Researcher: A tyrosine stands out on a helical face of the target, a DUF2007 domain-containing protein from Brevibacillus. The binder is a nanobody, numbered sequentially rather than by an antibody scheme.

The target sequence is MLENKSVYYVTSWDDAAVYTRALEAMNIPHAVESPGSPLDLSEGQLAIVLPHLPARTHSKVRELFQGEGERYPD

The starting nanobody is QVQLVESGGGLVQPGRSLRLSCAASGYTISNKFMAWYRQAPGKQRELVASITSSGSTYYADSVKGRFTISRDNGKNTVYLQMNSLKPEDTAVYYCNVVAKGYWGQGTQVTVSS

A model of the two together, with the target as the first chain:
């Protein structure tokens, strides 16, 4: 279970595999969440959830996803 | 108009090498998250290798140590060096810009004695 969830990125389940394998290769902690609470995901979507990360590592994540992501609720 | 064109496939004997190229036009791929996939007849397409904009790489276990993904920023091209080829590597190989839906037509690789 991922501690200190900070941001998330919504993706398809097919693309999620590509992103998670890249994060694993970069040794960046993450979790994958399916539709349900607390995230309001549609069928066919997954969220890649990241904890609070040091600025340098966070920059790598933003570059990987080409975006800022969304703030994880609560 | 975005086009990805794969080339370098062919028929080779087991143990030989091939180098695939993926050249892009209408889109700059030198700083993008790029992937190579392959699809054998009757099977689902599988991720083979990927390279991030920063150069971090991933390889499927079945190709690790034999395949190398690389990028040439000056040529807007991504490569897949395939060494020690096995019959199990026989497939159509596609390059893809992750999450953008840009795919090439693929290049056939056939490894047979």
């Amino acid at each position: 279970m991922l501690e200190n969830k900070s941001v998330y990125y919504v993706t398809s389940w097919d693309d999620a595999a590509v992103y998670t394998r890249a994060l694993e290769a970069m040794n960046i902690p993450h979790a994958v969440e399916s539709p349900g609470s607390p995230l309001d995901l549609s069928e066919g979507q997954l969220a890649i959830v990241l904890p609070h990360l040091p600025a340098r590592t966070h920059s790598k994540v933003r570059e990987l996803f080409q975006g800022e992501g969304e703030r994880y609720p609560d | 108009q975005v086009q990805l064109v794969e080339s370098g496939g062919g028929l080779v004997q087991p143990g030989r090498s091939l180098r695939l190229s993926c050249a892009a036009s209408g889109y700059t791929i030198s700083n993008k998250f790029m992937a190579w996939y392959r699809q054998a007849p009757g099977k689902q397409r599988e991720l083979v290798a990927s390279i991030t904009s920063s150069g971090s790489t991933y390889y499927a276990d079945s190709v690790k140590g034999r395949f190398t993904i690389s990028r040439d920023n000056g040529k807007n091209t991504v490569y897949l060096q395939m060494n020690s080829l096995k019959p199990e590597d026989t497939a159509v190989y596609y390059c893809n810009v992750v999450a953008k839906g840009y795919w090439g037509q693929g290049t056939q690789v056939t490894v047979s004695s």

Modeller: All structures and outcomes here are computed, with each substitution's effect inferred from a predicted interface rather than measured. Substitutions are in the binder, and each candidate is compared with the baseline, the best design so far.

Researcher: CDR3's V98 rests against target V18 and that tyrosine, Y19. Does V to H at position 98 qualify as an improvement?

Modeller: It doesn't; predicted binding falls, and no reliable pose emerges. A larger, polar ring probably suits this hydrophobic spot poorly.

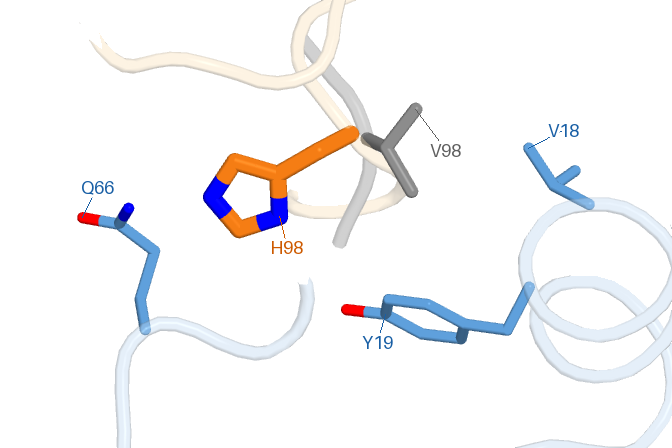
V to H at position 98, overlaid on the baseline pose near V18, Y19 and Q66, with the old side chain gray, the new orange and target residues blue. Each close-up shows one of several predicted models, with close polar atoms joined by dashes; only those that persist from model to model count as bonds in the text.

Researcher: CDR2's T52 lies against target L64. Does binding drop after T to V at position 52?

Modeller: No, predicted binding stays level, so the baseline stands. Valine only grazes L64, while binder Y58 shifts from target R21 to A22 and A25. Threonine's hydroxyl seems dispensable.

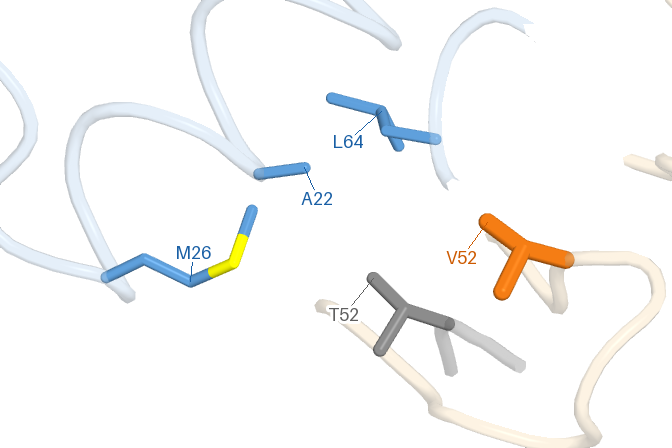
T to V at position 52, with target A22, M26 and L64.

Researcher: CDR2's Y59 has no consistent target contact. What happens with Y to W at position 59?

Modeller: Predicted binding increases greatly, making this the baseline. W59 forms a backbone hydrogen bond with target R21, which binder Y58 leaves for A22. Framework Y37 and L47 gain contact with target D14 and A17. The indole may act indirectly, by changing how the nanobody sits.

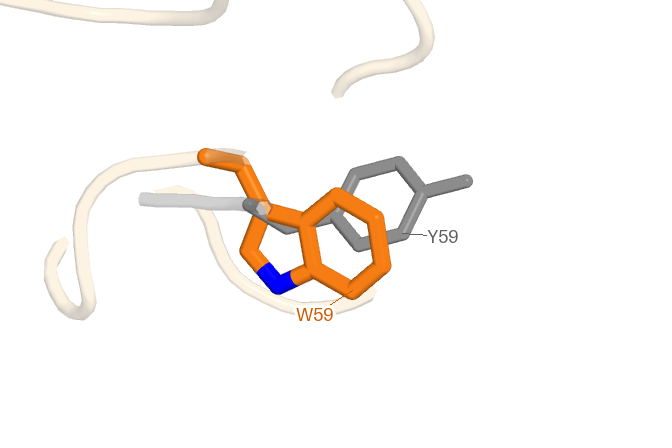
Y to W at position 59, with no target residue close enough to draw.

Researcher: CDR2's S54 brushes target E63, and V98 now meets target D15, V18 and Y19. Does S to A at position 54, with V to P at position 98, earn a place?

Modeller: It doesn't; predicted binding falls sharply, with no dependable pose. Proline could distort CDR3, but the two effects cannot be separated.

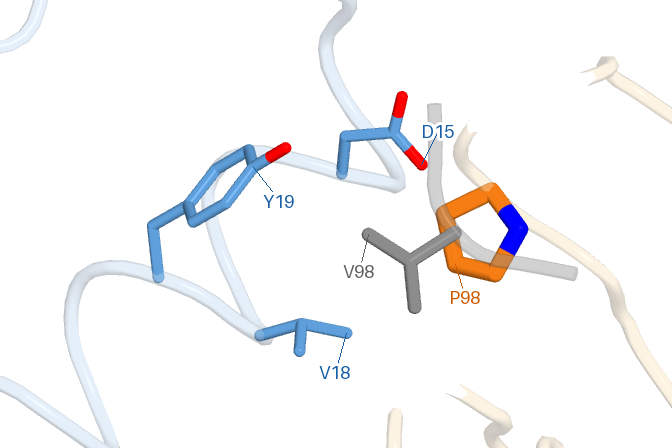
V to P at position 98, overlaid on the baseline pose near target D15, V18 and Y19.

Researcher: At that same three-residue patch, does V to I at position 98 lower binding?

Modeller: Yes, predicted binding goes down. Isoleucine touches the same residues, so the contacts don't explain it. Perhaps even one extra carbon crowds the site.

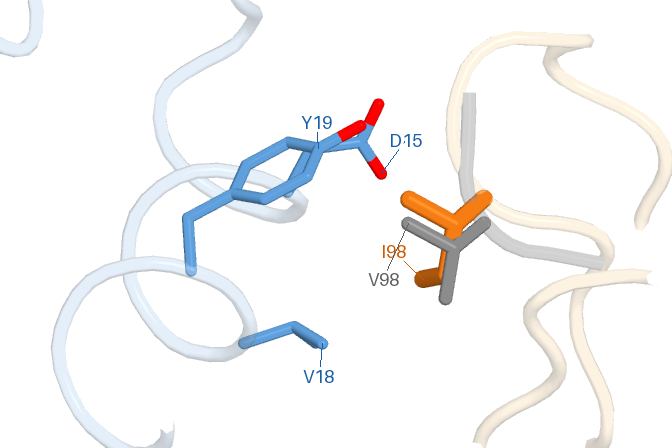
V to I at position 98, with target D15, V18 and Y19.

Researcher: CDR1's F33 leans on target V18, Y19 and L64. What does F to I at position 33 do?

Modeller: Predicted binding increases, and this becomes the baseline. I33 keeps firm contact only with L64, and binder Y37 loses target V18, but binder N31 gains a backbone hydrogen bond with target Q66. A compact, beta-branched side chain may let CDR1 settle better.

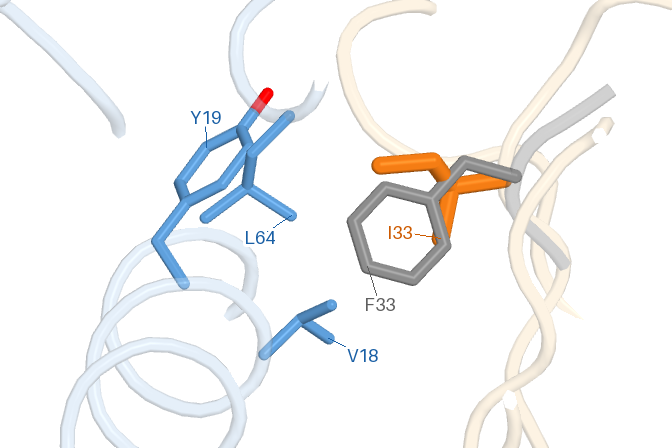
F to I at position 33, with target V18, Y19 and L64.

Researcher: With I33 against target L64, does I to Y at position 33 count as a gain?

Modeller: It doesn't; predicted binding declines. Tyrosine reaches target Y19 as well as L64, but the bond between binder N31 and target Q66 disappears. Restoring a ring plausibly displaces the loop.

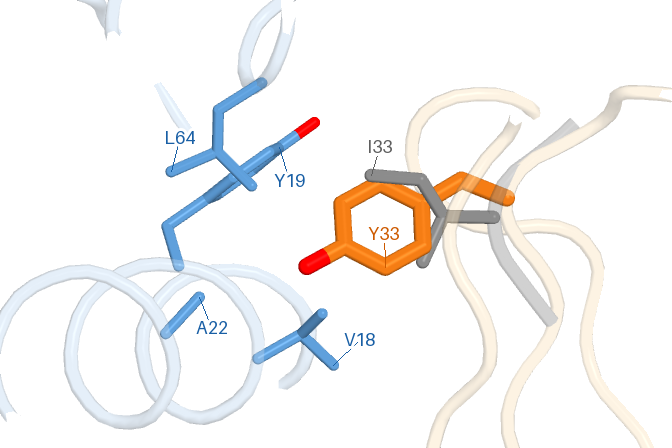
I to Y at position 33, with target V18, Y19, A22 and L64.

Researcher: N31 has that bond to Q66, and V98 sits on target D15, V18 and Y19. Does binding fall after N to V at position 31 plus V to Y at position 98?

Modeller: Yes, steeply in the prediction, and the pose is uncertain. Crowding at 98 would fit the earlier candidates, though either substitution could be responsible.

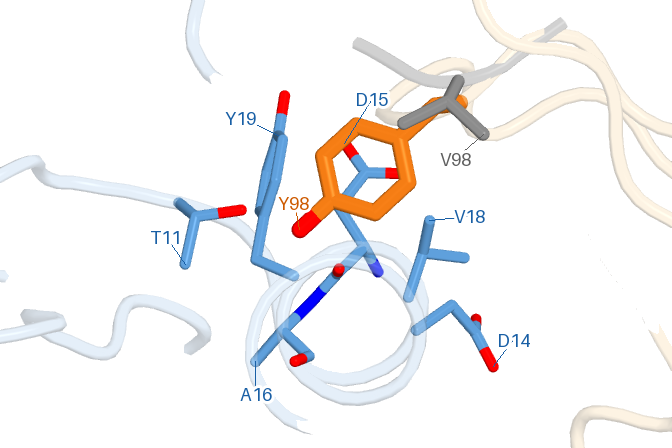
V to Y at position 98, overlaid on the baseline pose near target D14, D15, V18 and Y19.

Researcher: CDR2's Y58 covers target A22 and A25. What follows from Y to R at position 58?

Modeller: Predicted binding decreases greatly, without a trustworthy pose. Two alanines offer a shallow nonpolar surface, probably a poor partner for a flexible, charged side chain.

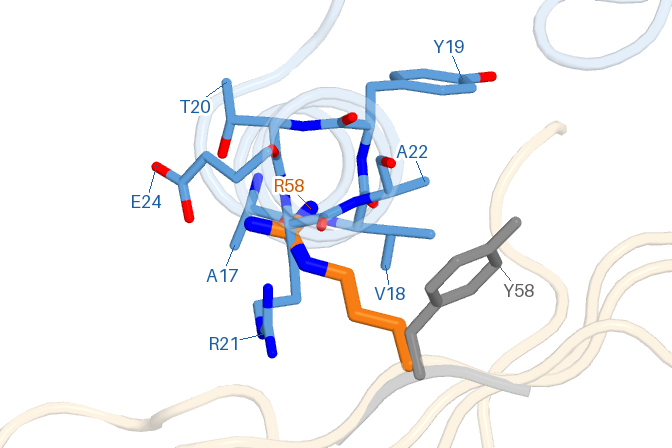
Y to R at position 58, overlaid on the baseline pose near target V18, R21, A22 and E24.

Researcher: Over those same alanines, does Y to W at position 58 make the cut?

Modeller: It doesn't; expected binding is far weaker, again with no settled pose. Being aromatic seems insufficient, and the larger indole may not fit.

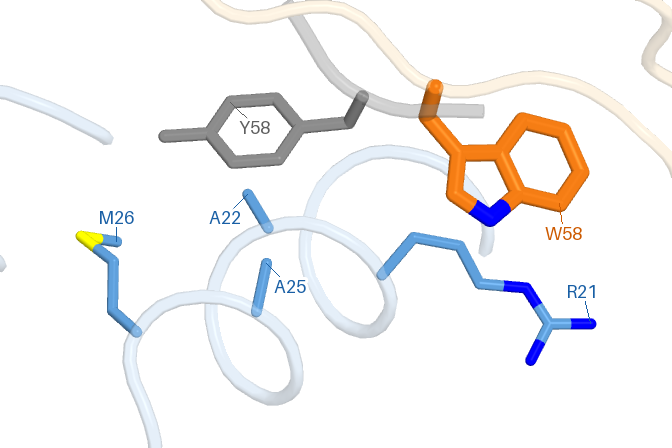
Y to W at position 58, with target R21, A22, A25 and M26.

Researcher: Take N31, bonded to target Q66, and Y58, on target A22 and A25. Does N to D at position 31 with Y to K at position 58 weaken binding?

Modeller: Yes, predicted binding drops heavily, and no convincing pose appears. Losing the tyrosine could be enough, but aspartate's share is unknown.

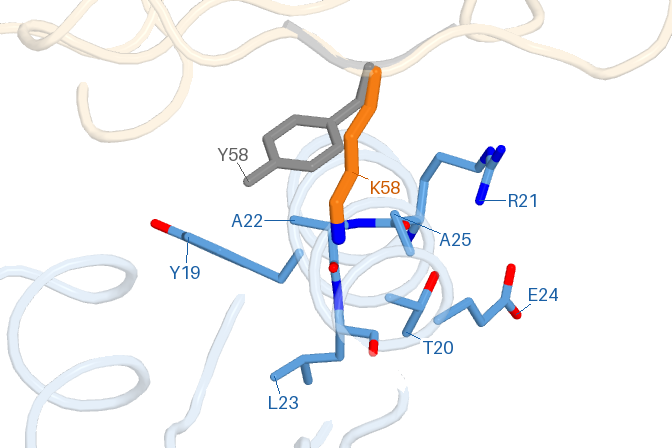
Y to K at position 58, overlaid on the baseline pose near target R21, A22, E24 and A25.

Researcher: CDR1's K32 has no lasting target contact, and CDR2's S50 skims target V18. What happens with K to W at position 32 and S to A at position 50?

Modeller: Predicted binding rises, and both carry forward into the baseline. A50 packs against V18, while W32 lightly touches target Q66. Removing a hydroxyl beside a valine makes chemical sense, but neither substitution can be credited alone.

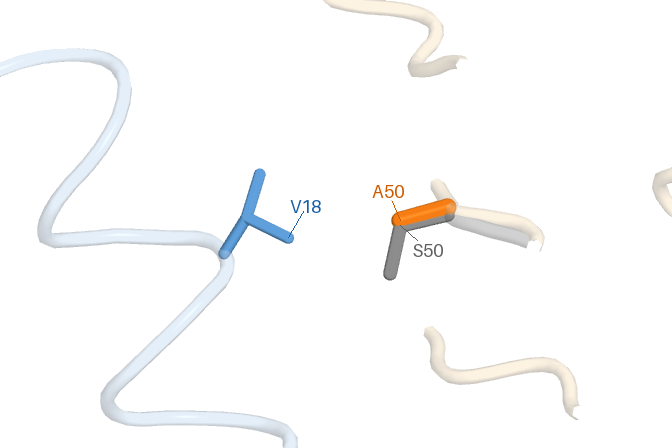
S to A at position 50, with target V18.

Researcher: CDR3's A99 makes a backbone hydrogen bond with target D15. Does A to H at position 99 qualify?

Modeller: It doesn't; predicted binding is flat, so alanine stays. Histidine keeps the bond, which suggests the backbone matters more here than the side chain.

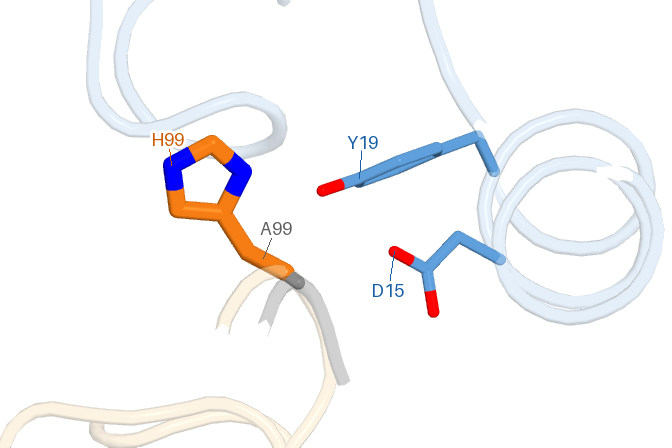
A to H at position 99, with target D15 and Y19.

Researcher: I33 now only brushes target V18, Y19 and L64, as S54 does target E63. Does binding go down after I to L at position 33 and S to N at position 54?

Modeller: Yes, predicted binding goes far down. L33 presses on V18 and Y19, binder W32 packs against target Q66, and N54 still grazes E63. However, framework D61 loses its salt bridge with target R21. The added packing may tilt the binder, though neither substitution is isolated.

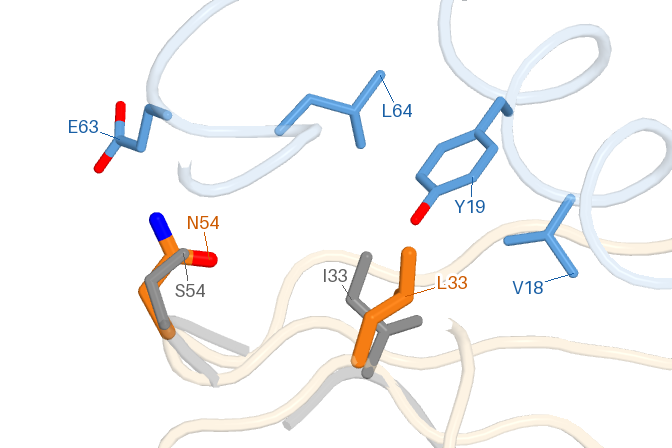
I to L at position 33 and S to N at position 54, with target V18, Y19, E63 and L64.

Researcher: Y58 still lies on target A22 and A25. What does Y to D at position 58 do?

Modeller: Predicted binding decreases sharply. Aspartate contacts target R21 and forms a salt bridge with it, but leaves the alanines. The charge pair apparently cannot replace the ring's packing.

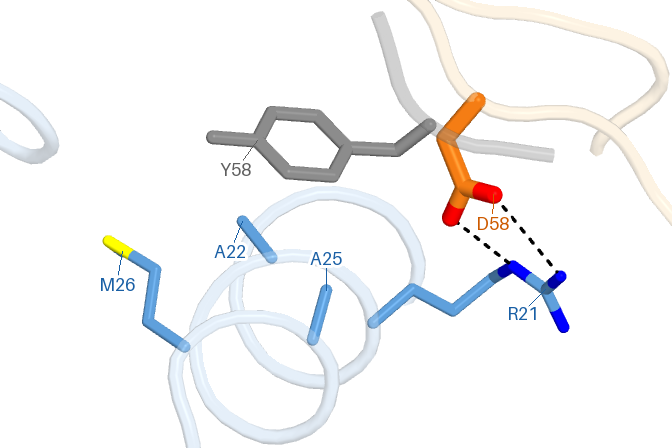
Y to D at position 58, with target R21, A22, A25 and M26.

Researcher: Is Y to G at position 58, facing the same alanines, an improvement?

Modeller: It isn't; modelled binding falls a long way, with no reliable pose. Glycine presumably leaves that surface uncovered and loosens the backbone.

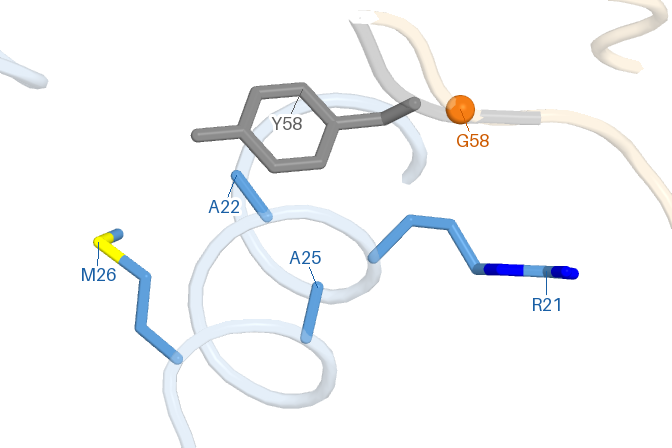
Y to G at position 58, with target R21, A22, A25 and M26.

Researcher: Does binding decline when that ring over A22 and A25 changes through Y to Q at position 58?

Modeller: Yes, predicted binding is much weaker and the pose is unresolved. A neutral amide fares poorly too, suggesting the site depends on tyrosine's particular size and flat shape.

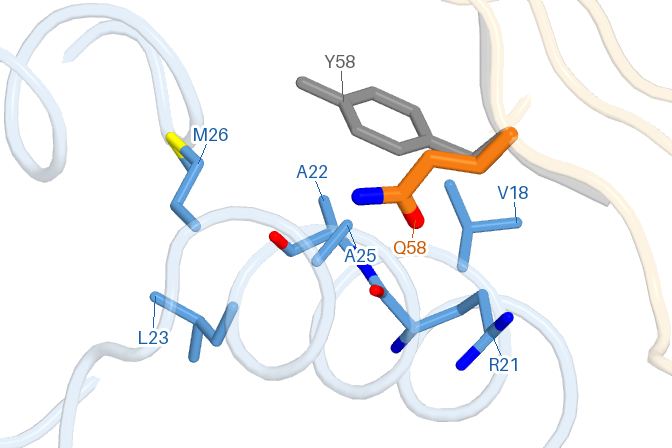
Y to Q at position 58, overlaid on the baseline pose near target R21, A22, A25 and M26.

Researcher: Which design is best overall?

Modeller: The baseline carrying K to W at position 32, F to I at position 33, S to A at position 50 and Y to W at position 59. It is predicted to bind far better than the starting design, and its interface is modelled with confidence.

Its sequence is QVQLVESGGGLVQPGRSLRLSCAASGYTISNWIMAWYRQAPGKQRELVAAITSSGSTYWADSVKGRFTISRDNGKNTVYLQMNSLKPEDTAVYYCNVVAKGYWGQGTQVTVSS

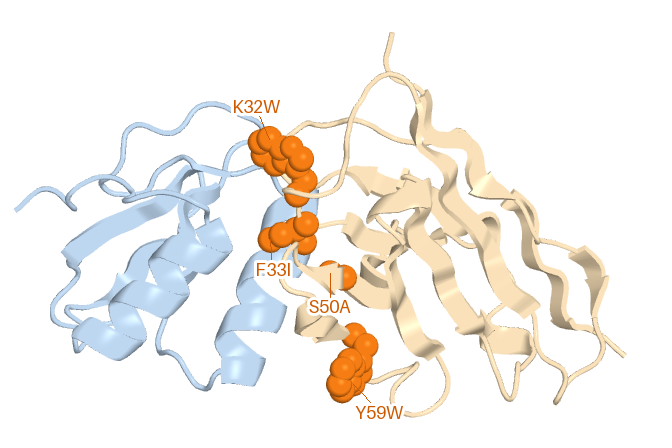
The final complex, with the target pale blue, the binder pale orange and side chains that differ from the start as orange spheres.

Researcher: What does this target want from a binder?

Modeller: The predictions favor closely fitted nonpolar side chains along its helix. Binder V98 meets target D15, V18 and Y19, binder L47 and A50 also cover V18, and binder Y58 lies over target A22 and A25. Compact isoleucine is preferred at binder 33. Tryptophan is favored at 59, probably indirectly, while W32 and A50 are supported only as a pair.

Polar contacts surround that core. Framework R45 and D61 form salt bridges with target D14 and R21, and binder Y37 and W103 also rest against D14. Backbone hydrogen bonds join binder N31, W59 and A99 to target Q66, R21 and D15, respectively.

The predictions argue against enlarging V98, putting an aromatic ring at 33 or replacing Y58, even to gain a salt bridge. They favor a side chain that fits over one that simply touches more of the target.